# A nanobody against a Shewanella STAS domain-containing protein

The target was a STAS domain-containing protein from Shewanella, possibly a single domain of it.

Target sequence: MAVQVERKANFLILTFSDELNIFTVREHWEVLMALRGEPVSQLLVDVSAVTDLDTAGIQLLAWFCHQLPVEESRQFLGGDNPVVSRLVTLFSPEAPSLAAWLGNQETQ

Starting nanobody, numbered sequentially like the target: QVQLQESGGGLVQAGGSLRLSCAASGNIDSIIVTGWYRQAPGKERELVASISINGRITYADSVKGRFTISRDNAKNTVYLQMNSLKPEDTAVYYCAAARFSRGVLSPNREESYNYWGQGTQVTVSS

Folding the sequences together gives this model.
């Protein structure tokens, strides 16, 4: 299922569910590409319902965060999802949480 | 500022039901998670249930199947329906709200929440 996009108050809300992996990243990418260039004050990303995540999925999230102005705030829900936290820990020991990893990728 | 006002607490016999309400006012547009915490005497405060702005809900294992959190956006009110109450549910119940910030928000961590109500007592007699 492609990422769900919702706008409420000042938020752009992205809800990922099910698979976020090499087999699904194109569907997500097509939705996210349509959002480029939109003014976004605050970004909320929910990964709590993701059931399968690989490095392609992580790279998609990092790529999208780089597409937005760096002064915009980003917040994540679902960092305690073990599917997400295990992978972030396993492949990015210098970035021990999803939020820290994604934030560090913006500055790198 | 955000103000949270709880209501609906009281005394009930085991097996009974109560519905708690949390009315929010003030600069509420920044709120992304609202939750219910409870604190029994001598215990640490613990998450009961939370609901996020995109509708994601979390429950403590001890209340799953008995408690239901819901939200009425028109009234800026979050509800906790508590059914099949047990004496161990006796506690002060607090409404809490987390505003948008940055990083990872964990609904089960007290530190994530910026605003707290005064609490409402729920007492379940055996």
């Amino acid at each position: 299922m492609a990422v769900q996009v919702e706008r409420k108050a000042n938020f752009l809300i992205l809800t990922f569910s099910d698979e976020l992996n090499i087999f699904t990243v194109r569907e997500h990418w097509e939705v996210l590409m349509a959002l480029r260039g939109e003014p976004v004050s605050q970004l909320l990303v929910d990964v709590s319902a993701v059931t399968d995540l690989d490095t392609a999925g992580i790279q998609l999230l990092a790529w999208f965060c780089h597409q937005l102005p760096v002064e915009e705030s980003r917040q994540f829900l679902g960092g305690d999802n073990p599917v997400v936290s295990r992978l972030v820990t396993l492949f990015s020991p210098e970035a021990p949480s999803l939020a820290a990893w994604l934030g560090n990728q913006e500055t790198q | 500022q955000v103000q949270l006002q709880e209501s609906g607490g009281g005394l009930v016999q085991a097996g009974g039901s109560l519905r708690l309400s949390c009315a929010a006012s003030g600069n509420i547009d920044s709120i992304i998670v609202t939750g219910w915490y409870r604190q029994a005497p001598g215990k640490e405060r613990e998450l009961v249930a939370s609901i996020s702005i995109n509708g994601r809900i979390t429950y403590a294992d001890s209340v799953k199947g008995r408690f239901t959190i819901s939200r009425d956006n028109a009234k800026n009110t979050v509800y906790l329906q508590m059914n099949s109450l047990k004496p161990e549910d006796t506690a002060v119940y607090y409404c809490a709200a987390a505003r948008f910030s940055r990083g990872v928000l964990s609904p089960n961590r007290e530190e994530s929440y910026n605003y707290w109500g005064q609490g409402t007592q729920v007492t379940v007699s055996s």

All structures and binding changes described here were computed, and none was observed experimentally.

## Where CDR3 and CDR2 meet the target

Modelling the swap of binder Phe100 to Leu suggested far poorer binding than the baseline, initially the starting nanobody. In CDR3, Phe100 had rested against target Phe11, Gln42, Leu43, Leu44, Ser73, Arg74 and Gln75. The mutant could not be placed reliably, perhaps because a shorter, branched side chain fitted this broad patch badly.

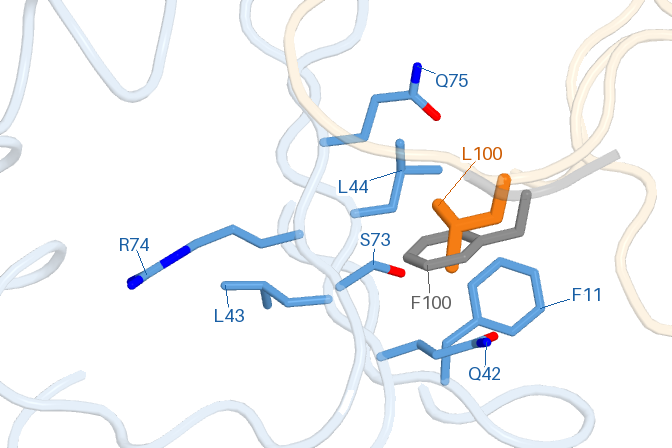
Binder Phe100 to Leu beside target Phe11, Gln42 and Gln75, with the old side chain gray, the new one orange and target residues blue. Throughout, dashed lines are the polar contacts of just the one model drawn; some don't hold up in repeat predictions, and the text doesn't count them.

With Asn54 to Phe on the binder, predicted binding fell far below the baseline. This CDR2 asparagine had hydrogen-bonded to Thr15 and Asp46 on the target's strands, and without it no dependable complex emerged. A phenyl ring cannot make those bonds, so the site probably needed a polar partner.

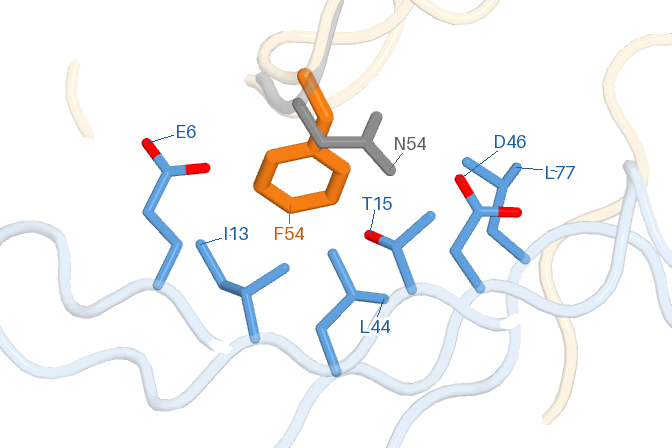
Binder Asn54 to Phe near target Ile13, Thr15 and Asp46.

The swap of Asn108 to Gly in CDR3 was predicted to be favorable. The asparagine had only grazed target Asp80, whereas the glycine hydrogen-bonded to it through the backbone. Binder Leu105 gained main-chain bonds to target Gly78 and Gly79, and binder Ser106 settled against Gly79, though binder Gly103 lost its bond to target Arg74. Glycine's flexibility may have let CDR3 follow this target loop more closely. The mutant became the baseline.

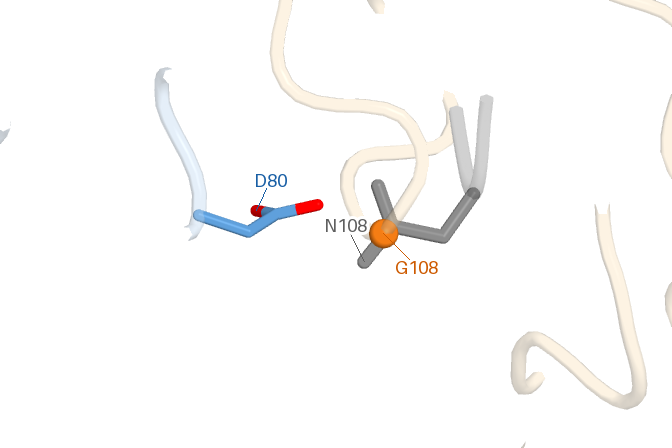
Binder Asn108 to Gly beside target Asp80.

If the binder took on Asn54 to His, its engagement with the target was expected to be roughly preserved. Histidine kept the hydrogen bond to target Asp46 and the contact with Ile13, but not the bond to Thr15. Set beside the phenylalanine result, this suggested that a ring was acceptable if it could still bond to Asp46. Asn54 stayed.

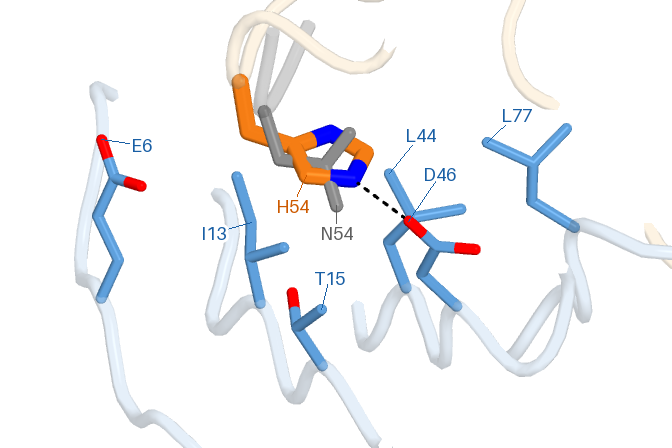
Binder Asn54 to His near target Ile13, Thr15 and Asp46.

Combining Ser30 to Pro, Phe100 to Leu, Arg102 to Gly and Gly108 to Tyr greatly weakened predicted affinity. Binder Leu100 reached only target Phe11, Gln42 and Gln75, and Tyr108 gave up the backbone bond to target Asp80. Binder Gly102 retained its backbone bond to target Gln75, while Pro30 in CDR1 made no lasting contact. Leu100 had already been damaging alone, but the other swaps may have contributed.

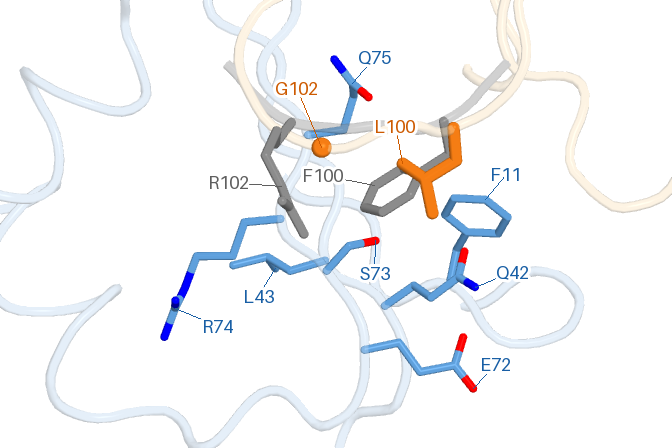
Binder Phe100 to Leu and Arg102 to Gly, with target Phe11, Gln42, Arg74 and Gln75.

## CDR3 along the target's Phe76 strand

Against the baseline, the Val104 to Leu mutant won on predicted affinity. This CDR3 valine had touched only target Phe76. Leucine also reached Gly78, Gly79 and the helix residue Val84, and formed a main-chain bond with the target's Leu102. Its extra length probably covered nonpolar surface that valine left exposed. The swap was carried forward.

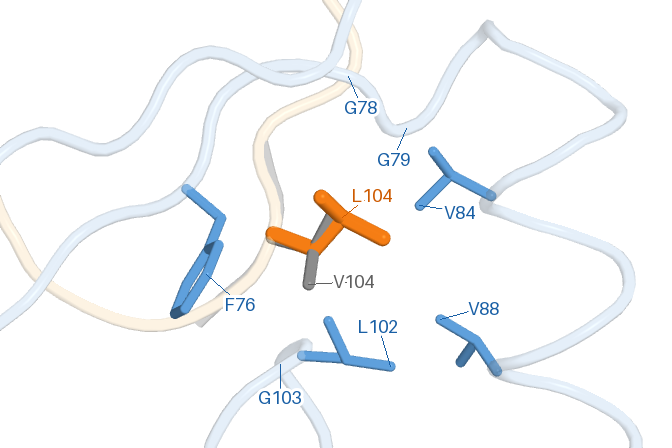
Binder Val104 to Leu among target Phe76, Gly78, Gly79 and Val84.

Modelling Arg56 to Glu, Gly103 to Phe, Leu104 to Met and Pro107 to Leu together suggested much poorer binding. No trustworthy arrangement was found. In CDR2, Arg56 had formed a salt bridge with target Asp46 and a hydrogen bond with Ser48, so glutamate may have introduced repulsion. Binder Gly103 had bonded through its backbone to target Arg74, Gln75 and Phe76, where a ring might not fit. Neither explanation was tested separately.

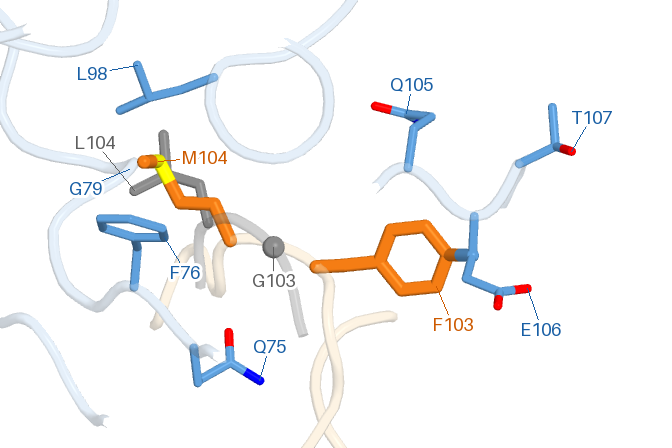
Binder Leu104 to Met and Gly103 to Phe, with target Gln75, Phe76 and Gly79.

With Ile53 to Phe, Phe100 to Lys, Ser101 to Phe and Gly103 to Leu on the binder, predicted binding dropped steeply. The mutant had no credible position on the target. Binder Ile53 and Phe100 had both leaned on target Phe11, while Ser101 and Gly103 had made backbone bonds along the target strand around Gln75. Crowding there, or a charge against Phe11, could have been responsible.

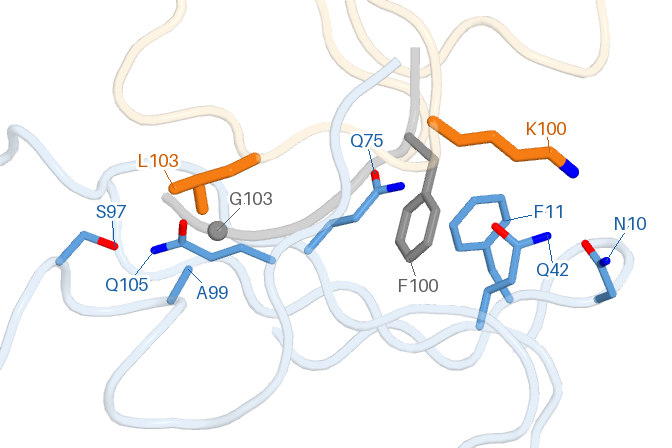
Binder Phe100 to Lys and Gly103 to Leu, with target Phe11, Gln42 and Gln75.

## The surface from target Phe11 to Ser48

The swap of Ser30 to Asn had essentially no predicted effect. This CDR1 serine had no consistent target contact, and asparagine merely brushed target Phe11 and Gln42. The position seemed too peripheral for a small polar exchange to matter, and the baseline stood.

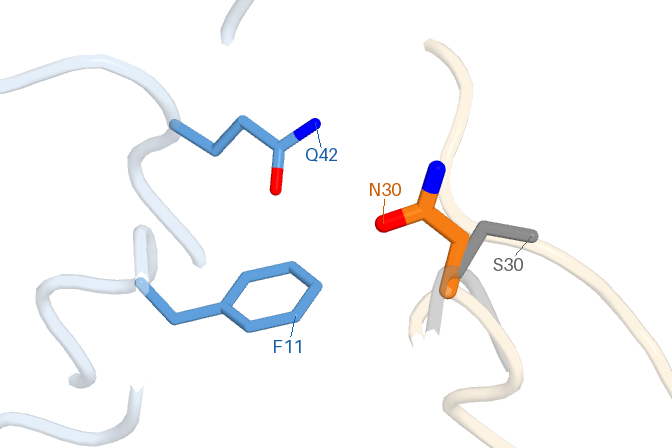
Binder Ser30 to Asn near target Phe11 and Gln42.

If Ile53 was changed to Thr in CDR2, engagement was expected to remain about the same. Threonine kept the backbone bond to target Lys8 but lost contact with Phe11, while binder Phe100 picked up target Leu44. Either these changes offset each other or the lost contact had contributed little. Ile53 was retained.

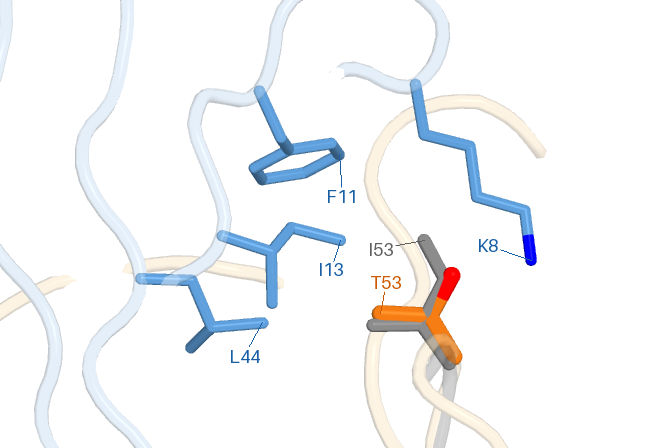
Binder Ile53 to Thr among target Lys8, Phe11, Ile13 and Leu44.

Together, Ser52 to Ala, Arg56 to Tyr, Phe100 to Met and Pro107 to Val improved predicted affinity, and all entered the baseline. Binder Tyr56 lay against target Ser48 and Ala49, giving up the salt bridge to Asp46. Met100, long and flexible, kept target Phe11, Gln42, Arg74 and Gln75. Val107, which unlike proline has a backbone NH, gained a backbone bond to target Asp80. Ala52, like serine, hardly met target Leu77.

Elsewhere, binder Val33 reached target Leu77, and binder Ile53 reached target Ile13 and Leu44. No single swap could be credited, but neither the salt bridge nor a ring at position 100 appeared indispensable.

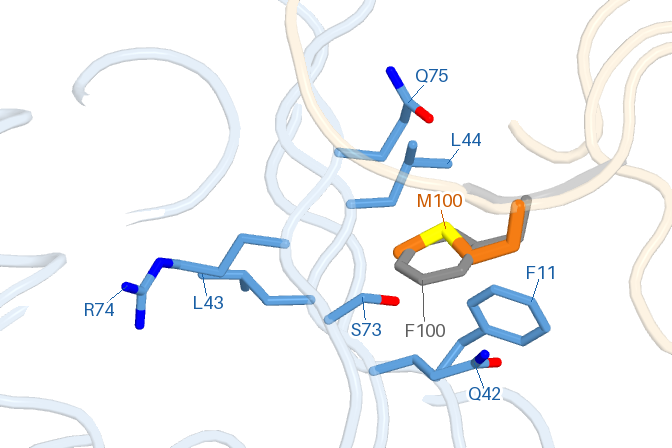
Binder Phe100 to Met beside target Phe11, Gln42, Arg74 and Gln75.

Against the baseline, the mutant carrying Ala52 to Leu, Tyr56 to Gln, Arg102 to Thr and Ser106 to Gln lost heavily on predicted affinity. Binder Gln56 only skimmed target Ser48 and Ala49, and Thr102 kept the backbone bond to target Gln75. Binder Leu52 pressed on target Leu77, and Gln106 reached target Asp80. However, binder Val33, Ile53 and Leu104 lost target Leu77, Leu44 and Gly78, respectively. The added bulk may have displaced better contacts, although the cause was not isolated.

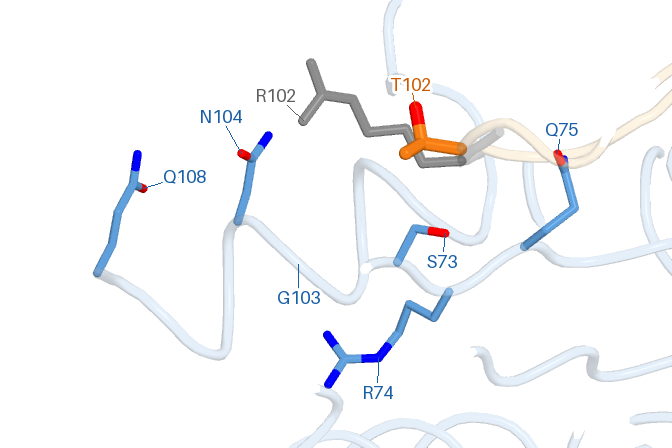
Binder Arg102 to Thr near target Ser73, Arg74 and Gln75.

## Around target Leu77 and Asp80

Modelling Leu105 to Gly in CDR3 suggested far poorer binding. Leucine had covered target Leu77 while its main chain bonded to Phe76, Gly78 and Gly79. Glycine bonded to Arg74 and Phe76 instead, and the nanobody shifted, parting binder Val33 from target Leu77 and binder Ile53 from target Phe11. A side chain here probably held the backbone pairing in register, through both hydrophobic contact and reduced flexibility.

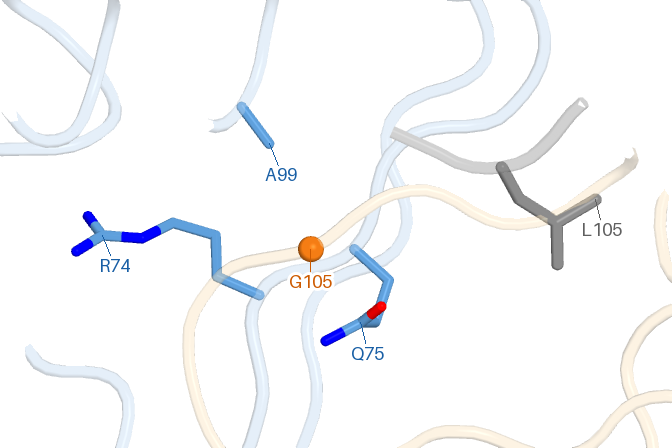
Binder Leu105 to Gly, with the old binder laid onto the new pose, near target Arg74, Gln75 and Ala99.

With Ile53 to Leu, Tyr56 to Asn, Leu104 to Met and Leu105 to Ala on the binder, predicted binding went down. Ala105 kept the main-chain bonds that leucine had made, but lost side-chain contact with target Leu77. Met104 touched Leu77 but no longer target Val84. Asn56 traded target Ser48 and Ala49 for a bond to Asp46, while Leu53 largely reproduced the old contacts. Thinner nonpolar coverage was a plausible cause of this combined loss.

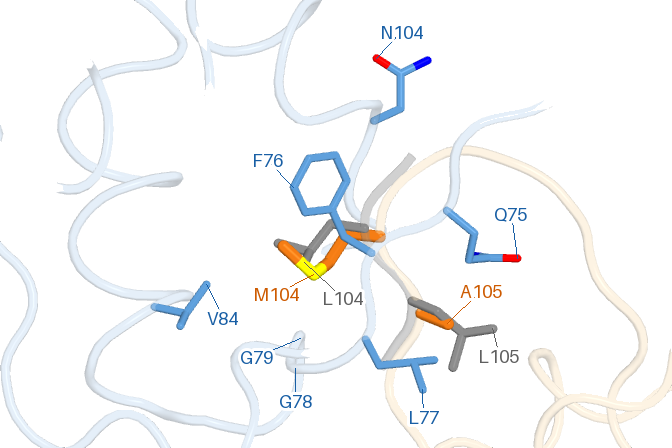
Binder Leu104 to Met and Leu105 to Ala, with target Phe76, Leu77, Gly78 and Val84.

The set of Ile32 to Tyr, Asn54 to Arg, Leu104 to Glu and Val107 to Lys was predicted to be strongly unfavorable. It yielded no reliable complex. Binder Ile32 had rested on target Phe11 and Gln75, Asn54 had bonded to target Thr15 and Asp46, and Val107 to target Asp80. Glu104 would bring a charge to the nonpolar site by target Phe76 and Val84, a likely but unproven culprit. Positive residues at positions near the target's aspartates did not rescue the mutant.

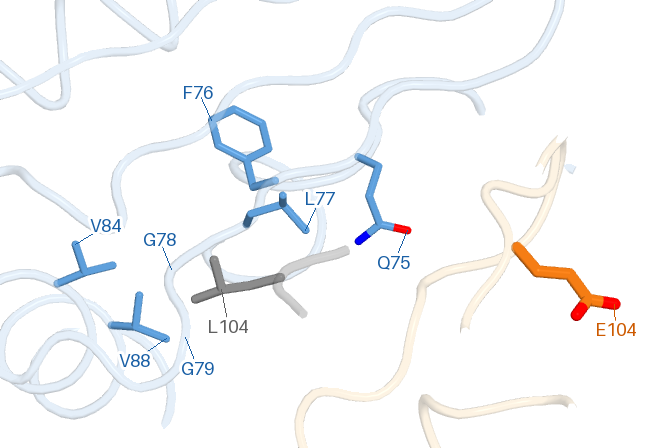
Binder Leu104 to Glu, with the mutant laid onto the earlier design's pose, near target Phe76, Gly78 and Val84.

If the binder took on Val33 to Ile, Ala52 to Pro, Gly103 to Tyr and Gly108 to Val, its engagement was expected to be severely impaired. Its placement became uncertain. Binder Val33 and Ala52 had sat near target Leu77, and the glycines had made backbone bonds, Gly103 to target Gln75 and Phe76, and Gly108 to Asp80. Every mutant that enlarged Gly103 fared very poorly, which hinted at tight space, but each carried other swaps.

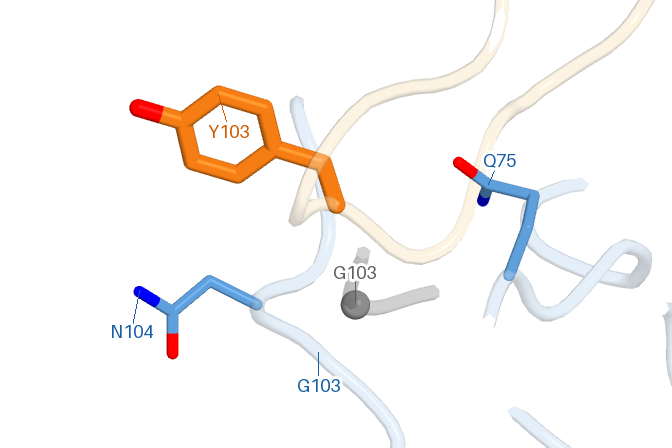
Binder Gly103 to Tyr beside the target's Gln75, Gly103 and Asn104.

Combining Val33 to Ala, Met100 to Phe, Val107 to Pro and Gly108 to Asn weakened predicted affinity. All but the first restored starting residues. Binder Ala33 lost target Leu77, Pro107 lost the backbone bond to target Asp80, and binder Arg102 and Gly103 lost theirs to target Gln75. Phe100 regained target Ser73 and Asn108 engaged Asp80 more extensively, yet these gains apparently did not compensate.

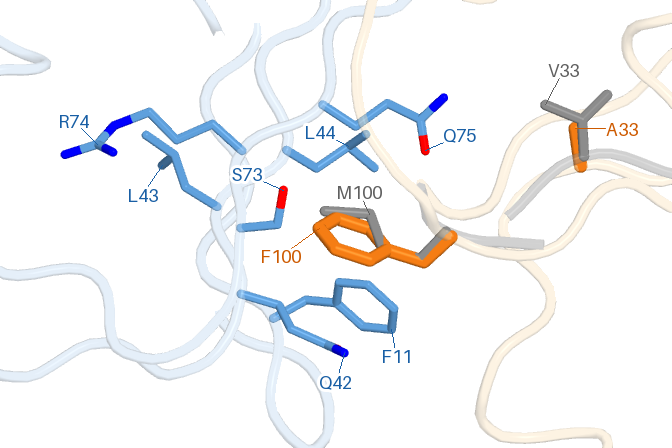
Binder Met100 to Phe and Val33 to Ala, with target Phe11, Gln42, Ser73 and Gln75.

Against the baseline, the Ser106 to Phe mutant roughly tied on predicted affinity. The ring extended this CDR3 residue's contact from target Gly79 to Asp80. Meanwhile, binder Leu104 and Leu105 lost their hold on target Gly78, and binder Val33 left target Leu77. Gains and losses seemed to cancel, and serine stayed.

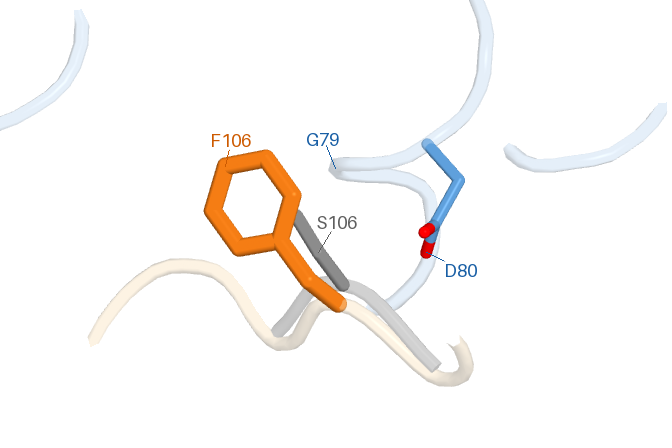
Binder Ser106 to Phe beside target Gly79 and Asp80.

## The whole interface

The best design carried Ser52 to Ala, Arg56 to Tyr, Phe100 to Met, Val104 to Leu, Pro107 to Val and Asn108 to Gly. It was predicted to bind far better than the starting nanobody, with a confidently modelled interface.

Final sequence: QVQLQESGGGLVQAGGSLRLSCAASGNIDSIIVTGWYRQAPGKERELVASIAINGYITYADSVKGRFTISRDNAKNTVYLQMNSLKPEDTAVYYCAAARMSRGLLSVGREESYNYWGQGTQVTVSS

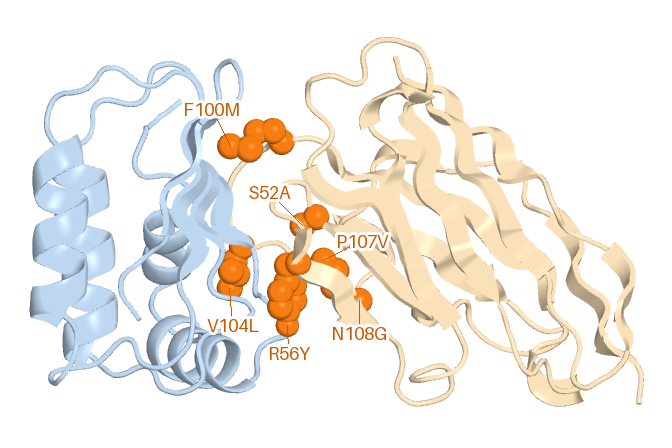
The final complex, with the target pale blue, the binder pale orange and side chains that differ from the start as orange spheres.

The predictions favored a CDR3 whose backbone followed the target from Gln75 to Asp80, secured by nonpolar side chains. Binder Leu104 reached target Phe76 and Val84, Leu105 covered target Leu77, and flexible Gly108 bonded to target Asp80. Position 100 suited methionine or phenylalanine against target Phe11, and position 54 suited a hydrogen-bonding partner for target Asp46, either asparagine or histidine. Ala52, Tyr56, Met100 and Val107 were supported as a group, while positions 30, 53 and 106 tolerated the single swaps tried.

The clearest things to avoid were leucine at binder position 100, phenylalanine at 54 and glycine at 105. With less certainty, since they appeared only in combinations, the predictions also disfavored bulk at 103, a charge at 104 and an acidic residue at 56.